User: The target is adenosine deaminase from Vibrio: MKKVISVLFGLALLAGCENNQEPITLSAEKGDVTYLLSVNATNASITIGKNTETLTVKAYDSNEILLEDKDGNALNFKQQPSLSNWLCDLCVNHGLPVTWK

The starting nanobody, numbered sequentially: EVQLVESGGGLVQAGGSLRLSCAASGSISSISVMRWYRQAPGKQRELVASISSEGYTMYVDSVKGRFTISRDNAENTLYLQMNSLKPEDTAVYYCWDGIFLTPDYDYWGQGTQVTVSS

Backbone model:
Amino acid sequence: MKKVISVLFGLALLAGCENNQEPITLSAEKGDVTYLLSVNATNASITIGKNTETLTVKAYDSNEILLEDKDGNALNFKQQPSLSNWLCDLCVNHGLPVTWK
Amino acid sequence: EVQLVESGGGLVQAGGSLRLSCAASGSISSISVMRWYRQAPGKQRELVASISSEGYTMYVDSVKGRFTISRDNAENTLYLQMNSLKPEDTAVYYCWDGIFLTPDYDYWGQGTQVTVSS
């Protein structure tokens, strides 16, 4: 009854074996405020000054990240081929920086 | 703290125009976005238009080409020019100043009624 149950259920399914990828960390500044984005294939968070919020990952690959906030607002991050920085055109609609590094 | 006061609402015939104003006082953040929202009876409040501190604008599809958001930073005033008004534009219009996903910076005006008759 005892030992058989505890090991099987929680491990391989949700532990994020697939999600152990190092997250991409992007940063930007506007005014005196620092913005940080941490994102991998399944998890995303954005920090604006002291406030951190979770975002939903809608698409994720080597040069394109599409995120959505709790209200359905989209943020699109695209890495430029010749540069290491990322551009988020939709960020202007929310007062966020366009260029992230 | 920010205080927002709307004005310019009223009754207007379909096809007419109104200009809404929102006088802002207090310390407006340089990273905030200002917006107009509206709420029709029995409906949820919805976004109408946004303008960033750098002047980038966004509009929902139902008002594109008819409404113009603008901002006078010297007077700390937000405007919404509404042309070609339709009965479905009838709502209370709210001015908003906020920072993306920042609950501690989220300011609303009391609203101004716009009524468009056919």

All structures and binding effects here are computed, not measured.

I'm thinking about F100V for the binder. Worth it?

Model: Probably not; binding is predicted to fall. Phe100 in CDR3 nestles among target Ile48, Asp69, Leu75, His94 and Leu96, while valine reaches only His94. Binder Leu101 picks up target Ile46, but that apparently cannot offset an underfilled, largely hydrophobic pocket.

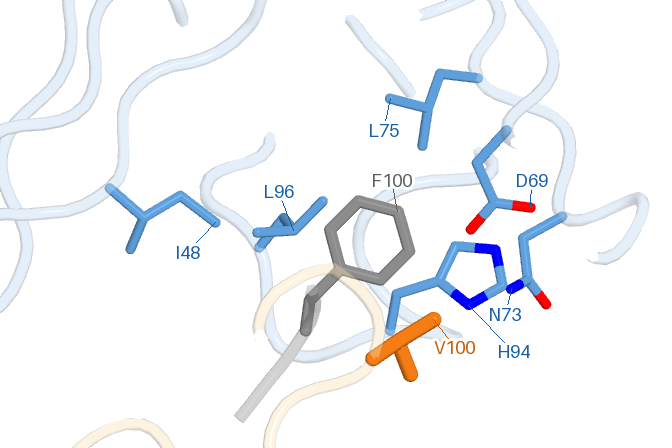
F100V, with the old side chain gray, the new one orange, and target residues including Ile48, Leu75 and His94 blue. Throughout, dashed lines are the polar contacts of just the one model drawn; only those that persist from model to model count as bonds in the text.

User: Should the I31D variant bind worse than the incumbent?

Model: Yes, far worse, by prediction. Ile31 in CDR1 rests against target Lys30 and Val33, and with aspartate the binder has no reliable placement. Despite the lysine's charge, this spot seems to need a nonpolar side chain.

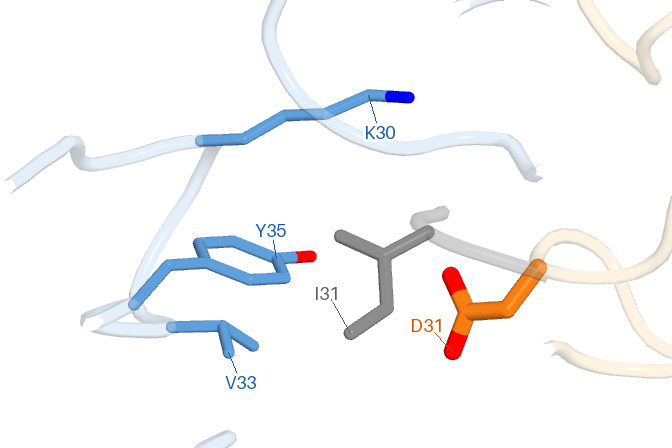
I31D beside target Lys30, Val33 and Tyr35.

User: How would you describe the impact of S52G on binding?

Model: Negative, the predictions suggest. Ser52 in CDR2 grazes target Val92, whereas glycine makes no lasting contact. Target Lys30 loses its packing with binder Ile31, and its salt bridge with binder Glu54 becomes simple packing. Binder Arg35 gains a hydrogen bond to the backbone of target Asn93, but glycine may loosen the loop too much.

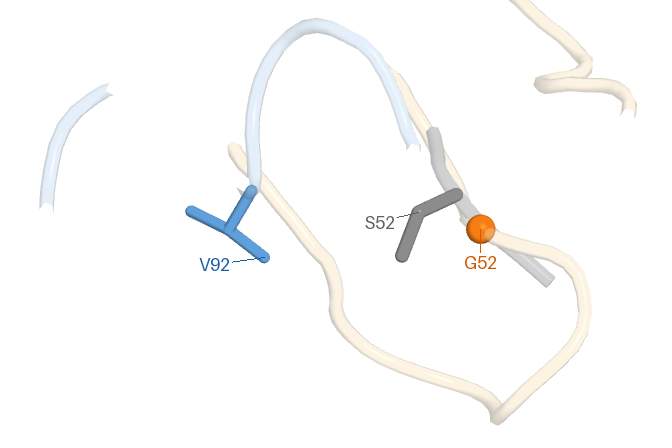
S52G beside target Val92.

User: Is the V33K variant predicted to bind more strongly?

Model: No, it is predicted to bind far more weakly. The binder's Val33, in CDR1, sits against target His94, and lysine leaves no convincing bound arrangement. A long, charged side chain probably cannot fit there.

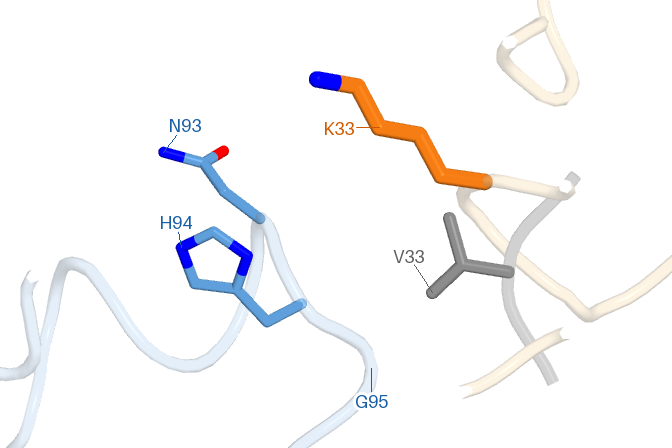
V33K beside target Asn93, His94 and Gly95.

User: Assess whether S30R damages binding.

Model: It doesn't; predicted binding is stable. Ser30 in CDR1 skims target Lys30, and arginine skims Asp32 as well, without forming a salt bridge. Binder Arg35 adds a hydrogen bond to the backbone of target Asn93, to no evident benefit. The starting design remains the incumbent.

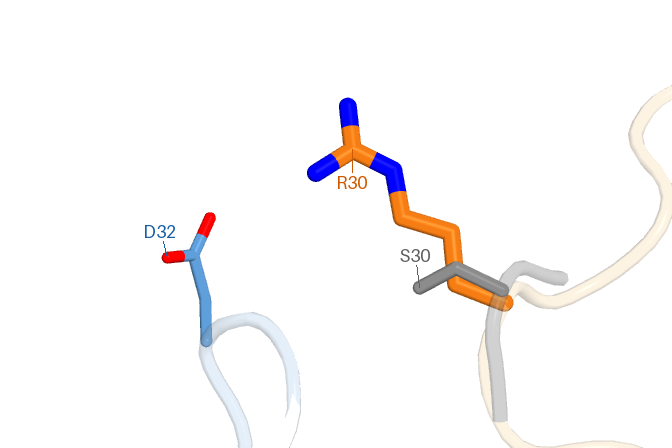
S30R beside target Asp32.

User: Does L101F weaken or strengthen the binder's grip?

Model: It greatly weakens the predicted grip. Leu101 in CDR3 lies against target Glu53, Asp69 and Lys70, while the phenylalanine variant cannot be placed with confidence. The rigid ring may be too bulky for that space.

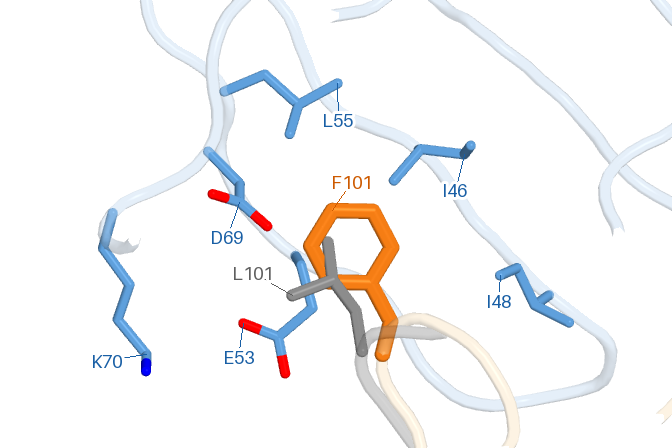
L101F among target residues including Glu53, Asp69 and Lys70.

User: I'm considering Y56H. Worth it?

Model: Probably, yes. A gain in binding is predicted, making this the incumbent. Both rings at this CDR2 position lean on target Val92. Binder Glu54 gains packing with target Lys30, while binder Met58 loses it with target Asn93. The smaller ring may let the loop settle better.

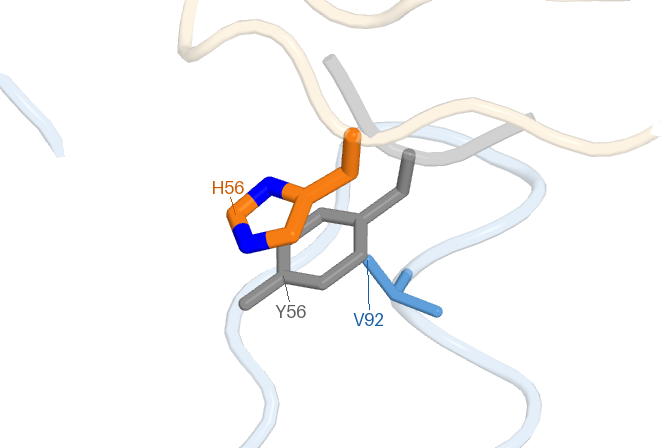
Y56H beside target Val92.

User: Should S50R+F100L bind worse than the incumbent?

Model: Yes, it is expected to bind far worse. Ser50 in CDR2 brushes target Asn93 and binder Phe100 fills its pocket, but the variant finds no dependable binding position. Arginine could crowd the interface, or leucine could underfill the pocket; their effects cannot be separated.

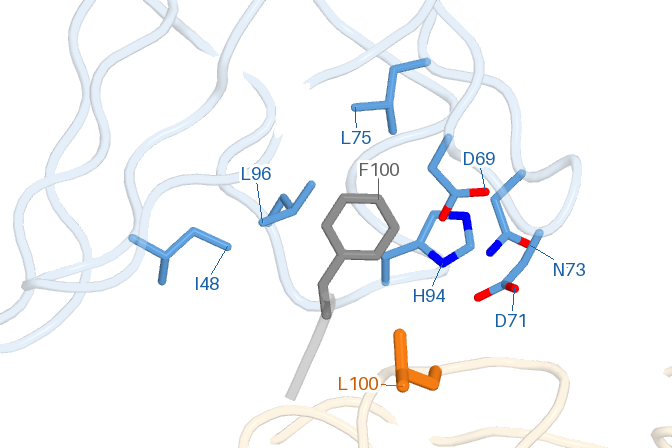
F100L, with the variant laid onto the earlier design's pose, near target Ile48, Asp69, Leu75 and His94.

User: What impact does S53Y have on binding?

Model: A positive one, by prediction, so it joins Y56H in the incumbent. Ser53 in CDR2 lightly touches target Lys30, whereas tyrosine has no consistent target partner, and binder Glu54 loses its packing against that lysine. The contacts don't explain this gain.

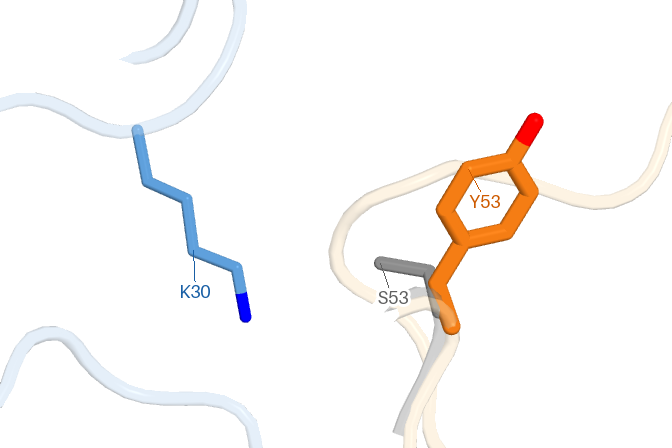
S53Y beside target Lys30.

User: Is F100Y+T102S predicted to bind more strongly?

Model: Yes, modelled binding is stronger, and both CDR3 mutations carry forward. Tyr100 keeps phenylalanine's pocket contacts and adds a hydrogen bond to target Asp69, while residue 102 grazes target Asn51 either way. Binder Arg35 also picks up a hydrogen bond to target His94, and binder Leu101 gains contact with target Lys70. This pair alone can't show which mutation matters.

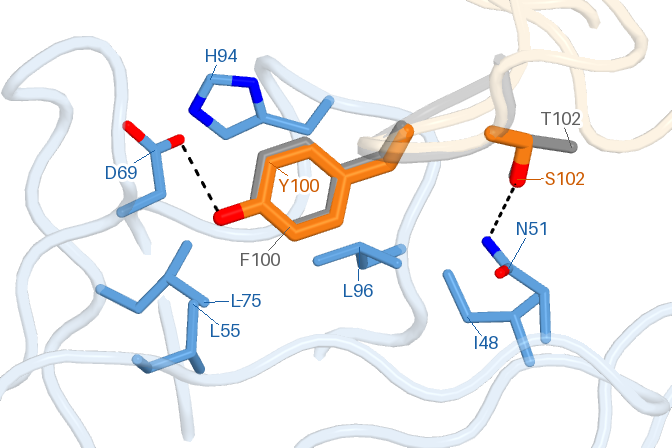
F100Y+T102S among target residues including Asn51, Asp69 and His94.

User: Assess whether H56D damages binding.

Model: It does; predicted binding suffers. Aspartate still meets target Val92, so the contacts offer no clear cause. A carboxylate plausibly suits that nonpolar neighbor less well than histidine's compact ring.

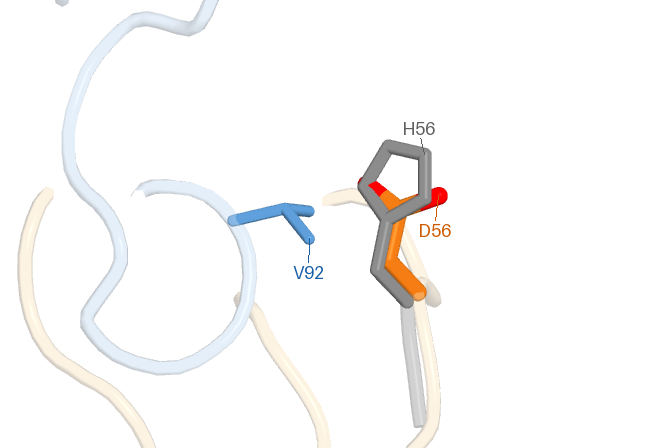
H56D beside target Val92.

User: Would I31L weaken or strengthen the grip?

Model: It sharply weakens the computed grip. Leucine touches target Lys30 and Val33 just as isoleucine does, so no lost partner accounts for it. With aspartate also faring badly, isoleucine's particular branched shape may matter along with its hydrophobicity.

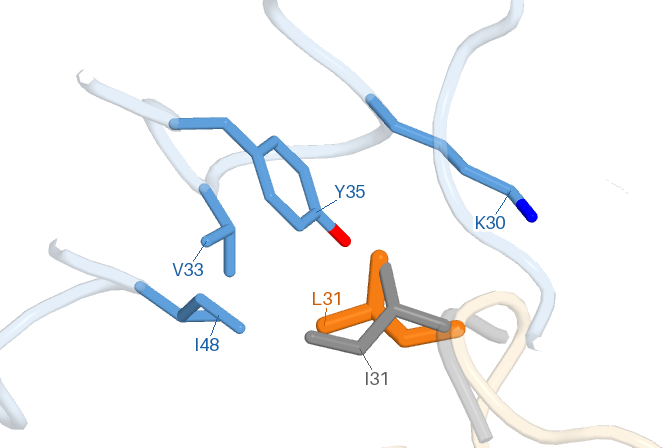
I31L beside target Lys30, Val33, Tyr35 and Ile48.

User: What about Y100F? Worth it?

Model: Probably not; binding is predicted to fall steeply. Removing the hydroxyl costs the hydrogen bond to target Asp69 and the contact with target Ile48, and binder Leu101 loses target Lys70. This isolates tyrosine's contribution and suggests that its hydrogen bond helps seat CDR3.

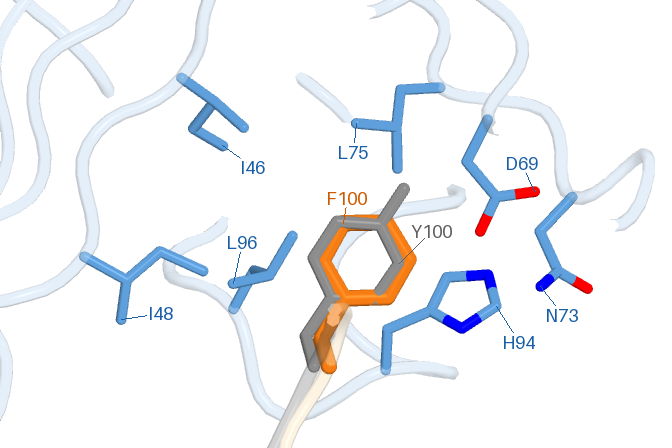
Y100F among target residues including Ile48, Asp69 and Leu75.

User: Should S102T bind worse than the incumbent?

Model: No, it is predicted to bind about the same, and Ser102 stays. Either side chain only brushes target Asn51. The earlier paired gain therefore most likely comes from F100Y.

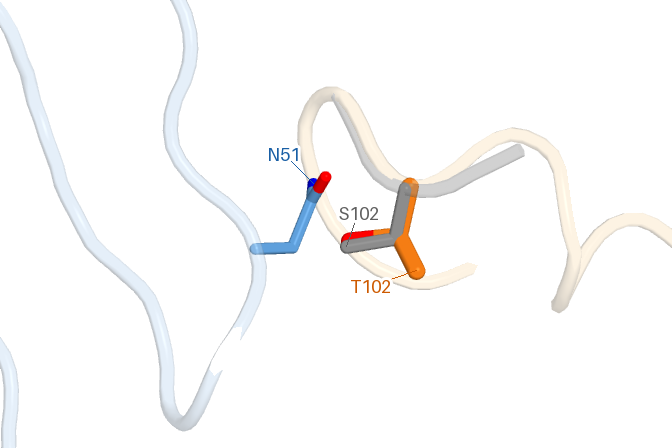
S102T beside target Asn51.

User: How would you describe the impact of S52T?

Model: Negligible, by prediction, so the incumbent stands. Threonine keeps serine's glancing contact with target Val92 and adds one with Gly95. Binder Arg35 loses its hydrogen bonds to target His94 and the Asn93 backbone, which suggests they are not decisive.

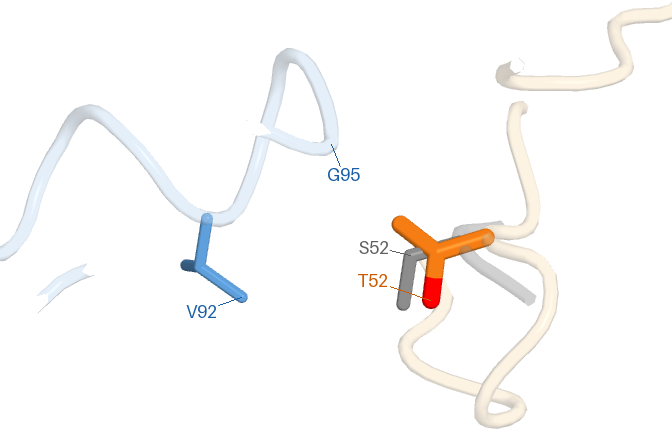
S52T beside target Val92 and Gly95.

User: Is S52N+M58R predicted to bind more strongly?

Model: No, modelled binding is far weaker. In CDR2, Asn52 skims target Lys30 and Gly95 as well as Val92, and Arg58 extends methionine's contact with target Asn93 to Leu90 and Val92. Meanwhile, binder Leu101 loses target Asp69. The added bulk may shift CDR3, though neither mutation can be singled out.

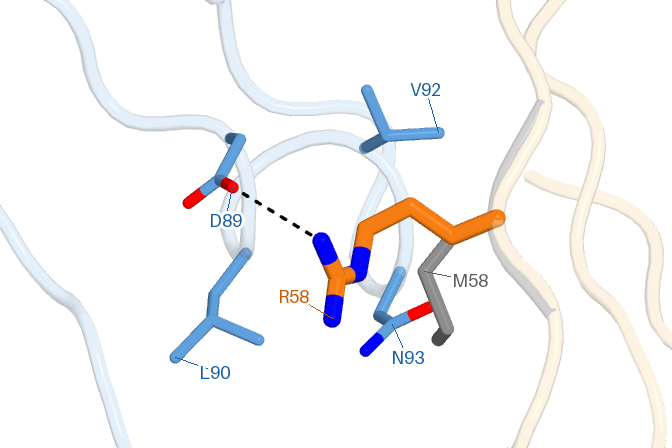
M58R, with the old binder laid onto the new pose, near target Asp89, Leu90, Val92 and Asn93.

User: Assess whether I31M damages binding.

Model: It does; predicted binding suffers badly. Methionine keeps isoleucine's contact with target Val33 but loses Lys30. Like aspartate and leucine, it lacks isoleucine's branch next to the backbone, which may be what fits this surface.

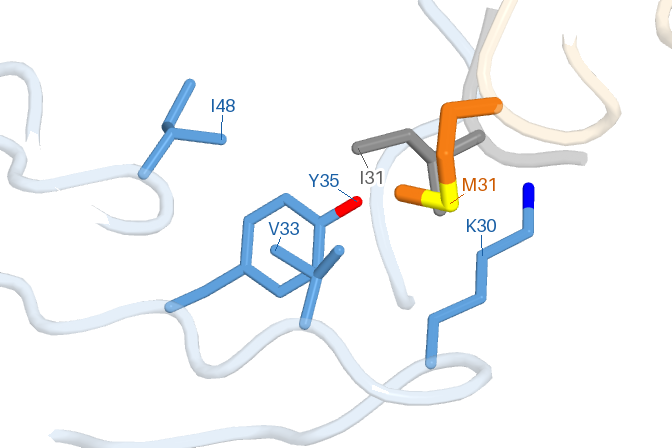
I31M beside target Lys30, Val33, Tyr35 and Ile48.

User: Which design is best overall?

Model: S53Y+Y56H+F100Y+T102S, which has a confidently modelled interface and is predicted to bind far better than the start.

Its sequence: EVQLVESGGGLVQAGGSLRLSCAASGSISSISVMRWYRQAPGKQRELVASISYEGHTMYVDSVKGRFTISRDNAENTLYLQMNSLKPEDTAVYYCWDGIYLSPDYDYWGQGTQVTVSS

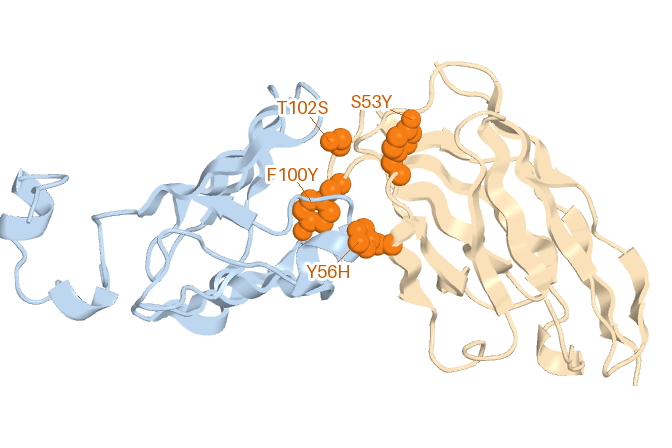
The final complex, with the target pale blue, the binder pale orange and side chains that differ from the start as orange spheres.

User: What does this target want from a binder?

Model: The predictions favor tyrosine at binder position 100, filling the pocket of target Ile48, Leu75, His94 and Leu96 while hydrogen bonding to Asp69. Beside it, they favor Leu101 against target Glu53, Asp69 and Lys70, with its backbone hydrogen bonded to Asn51.

In CDR1, they favor branched, nonpolar side chains: Ile31 on target Lys30 and Val33, and the binder's Val33 on target His94. In CDR2, they favor histidine at 56 against target Val92 and, for unclear reasons, tyrosine at 53. Binder Glu54 forms a salt bridge with target Lys30, and binder Arg35 and Met58 meet the helix carrying target Asn93, though none of these is mutated alone. Binder positions 30 and 102 tolerate the swaps tried.

The predictions argue against shrinking residue 100 or removing its hydroxyl, phenylalanine at 101, lysine at 33, aspartate at 56, glycine at 52, and the pairs S50R+F100L and S52N+M58R. At Ile31, they disfavor even conservative replacements.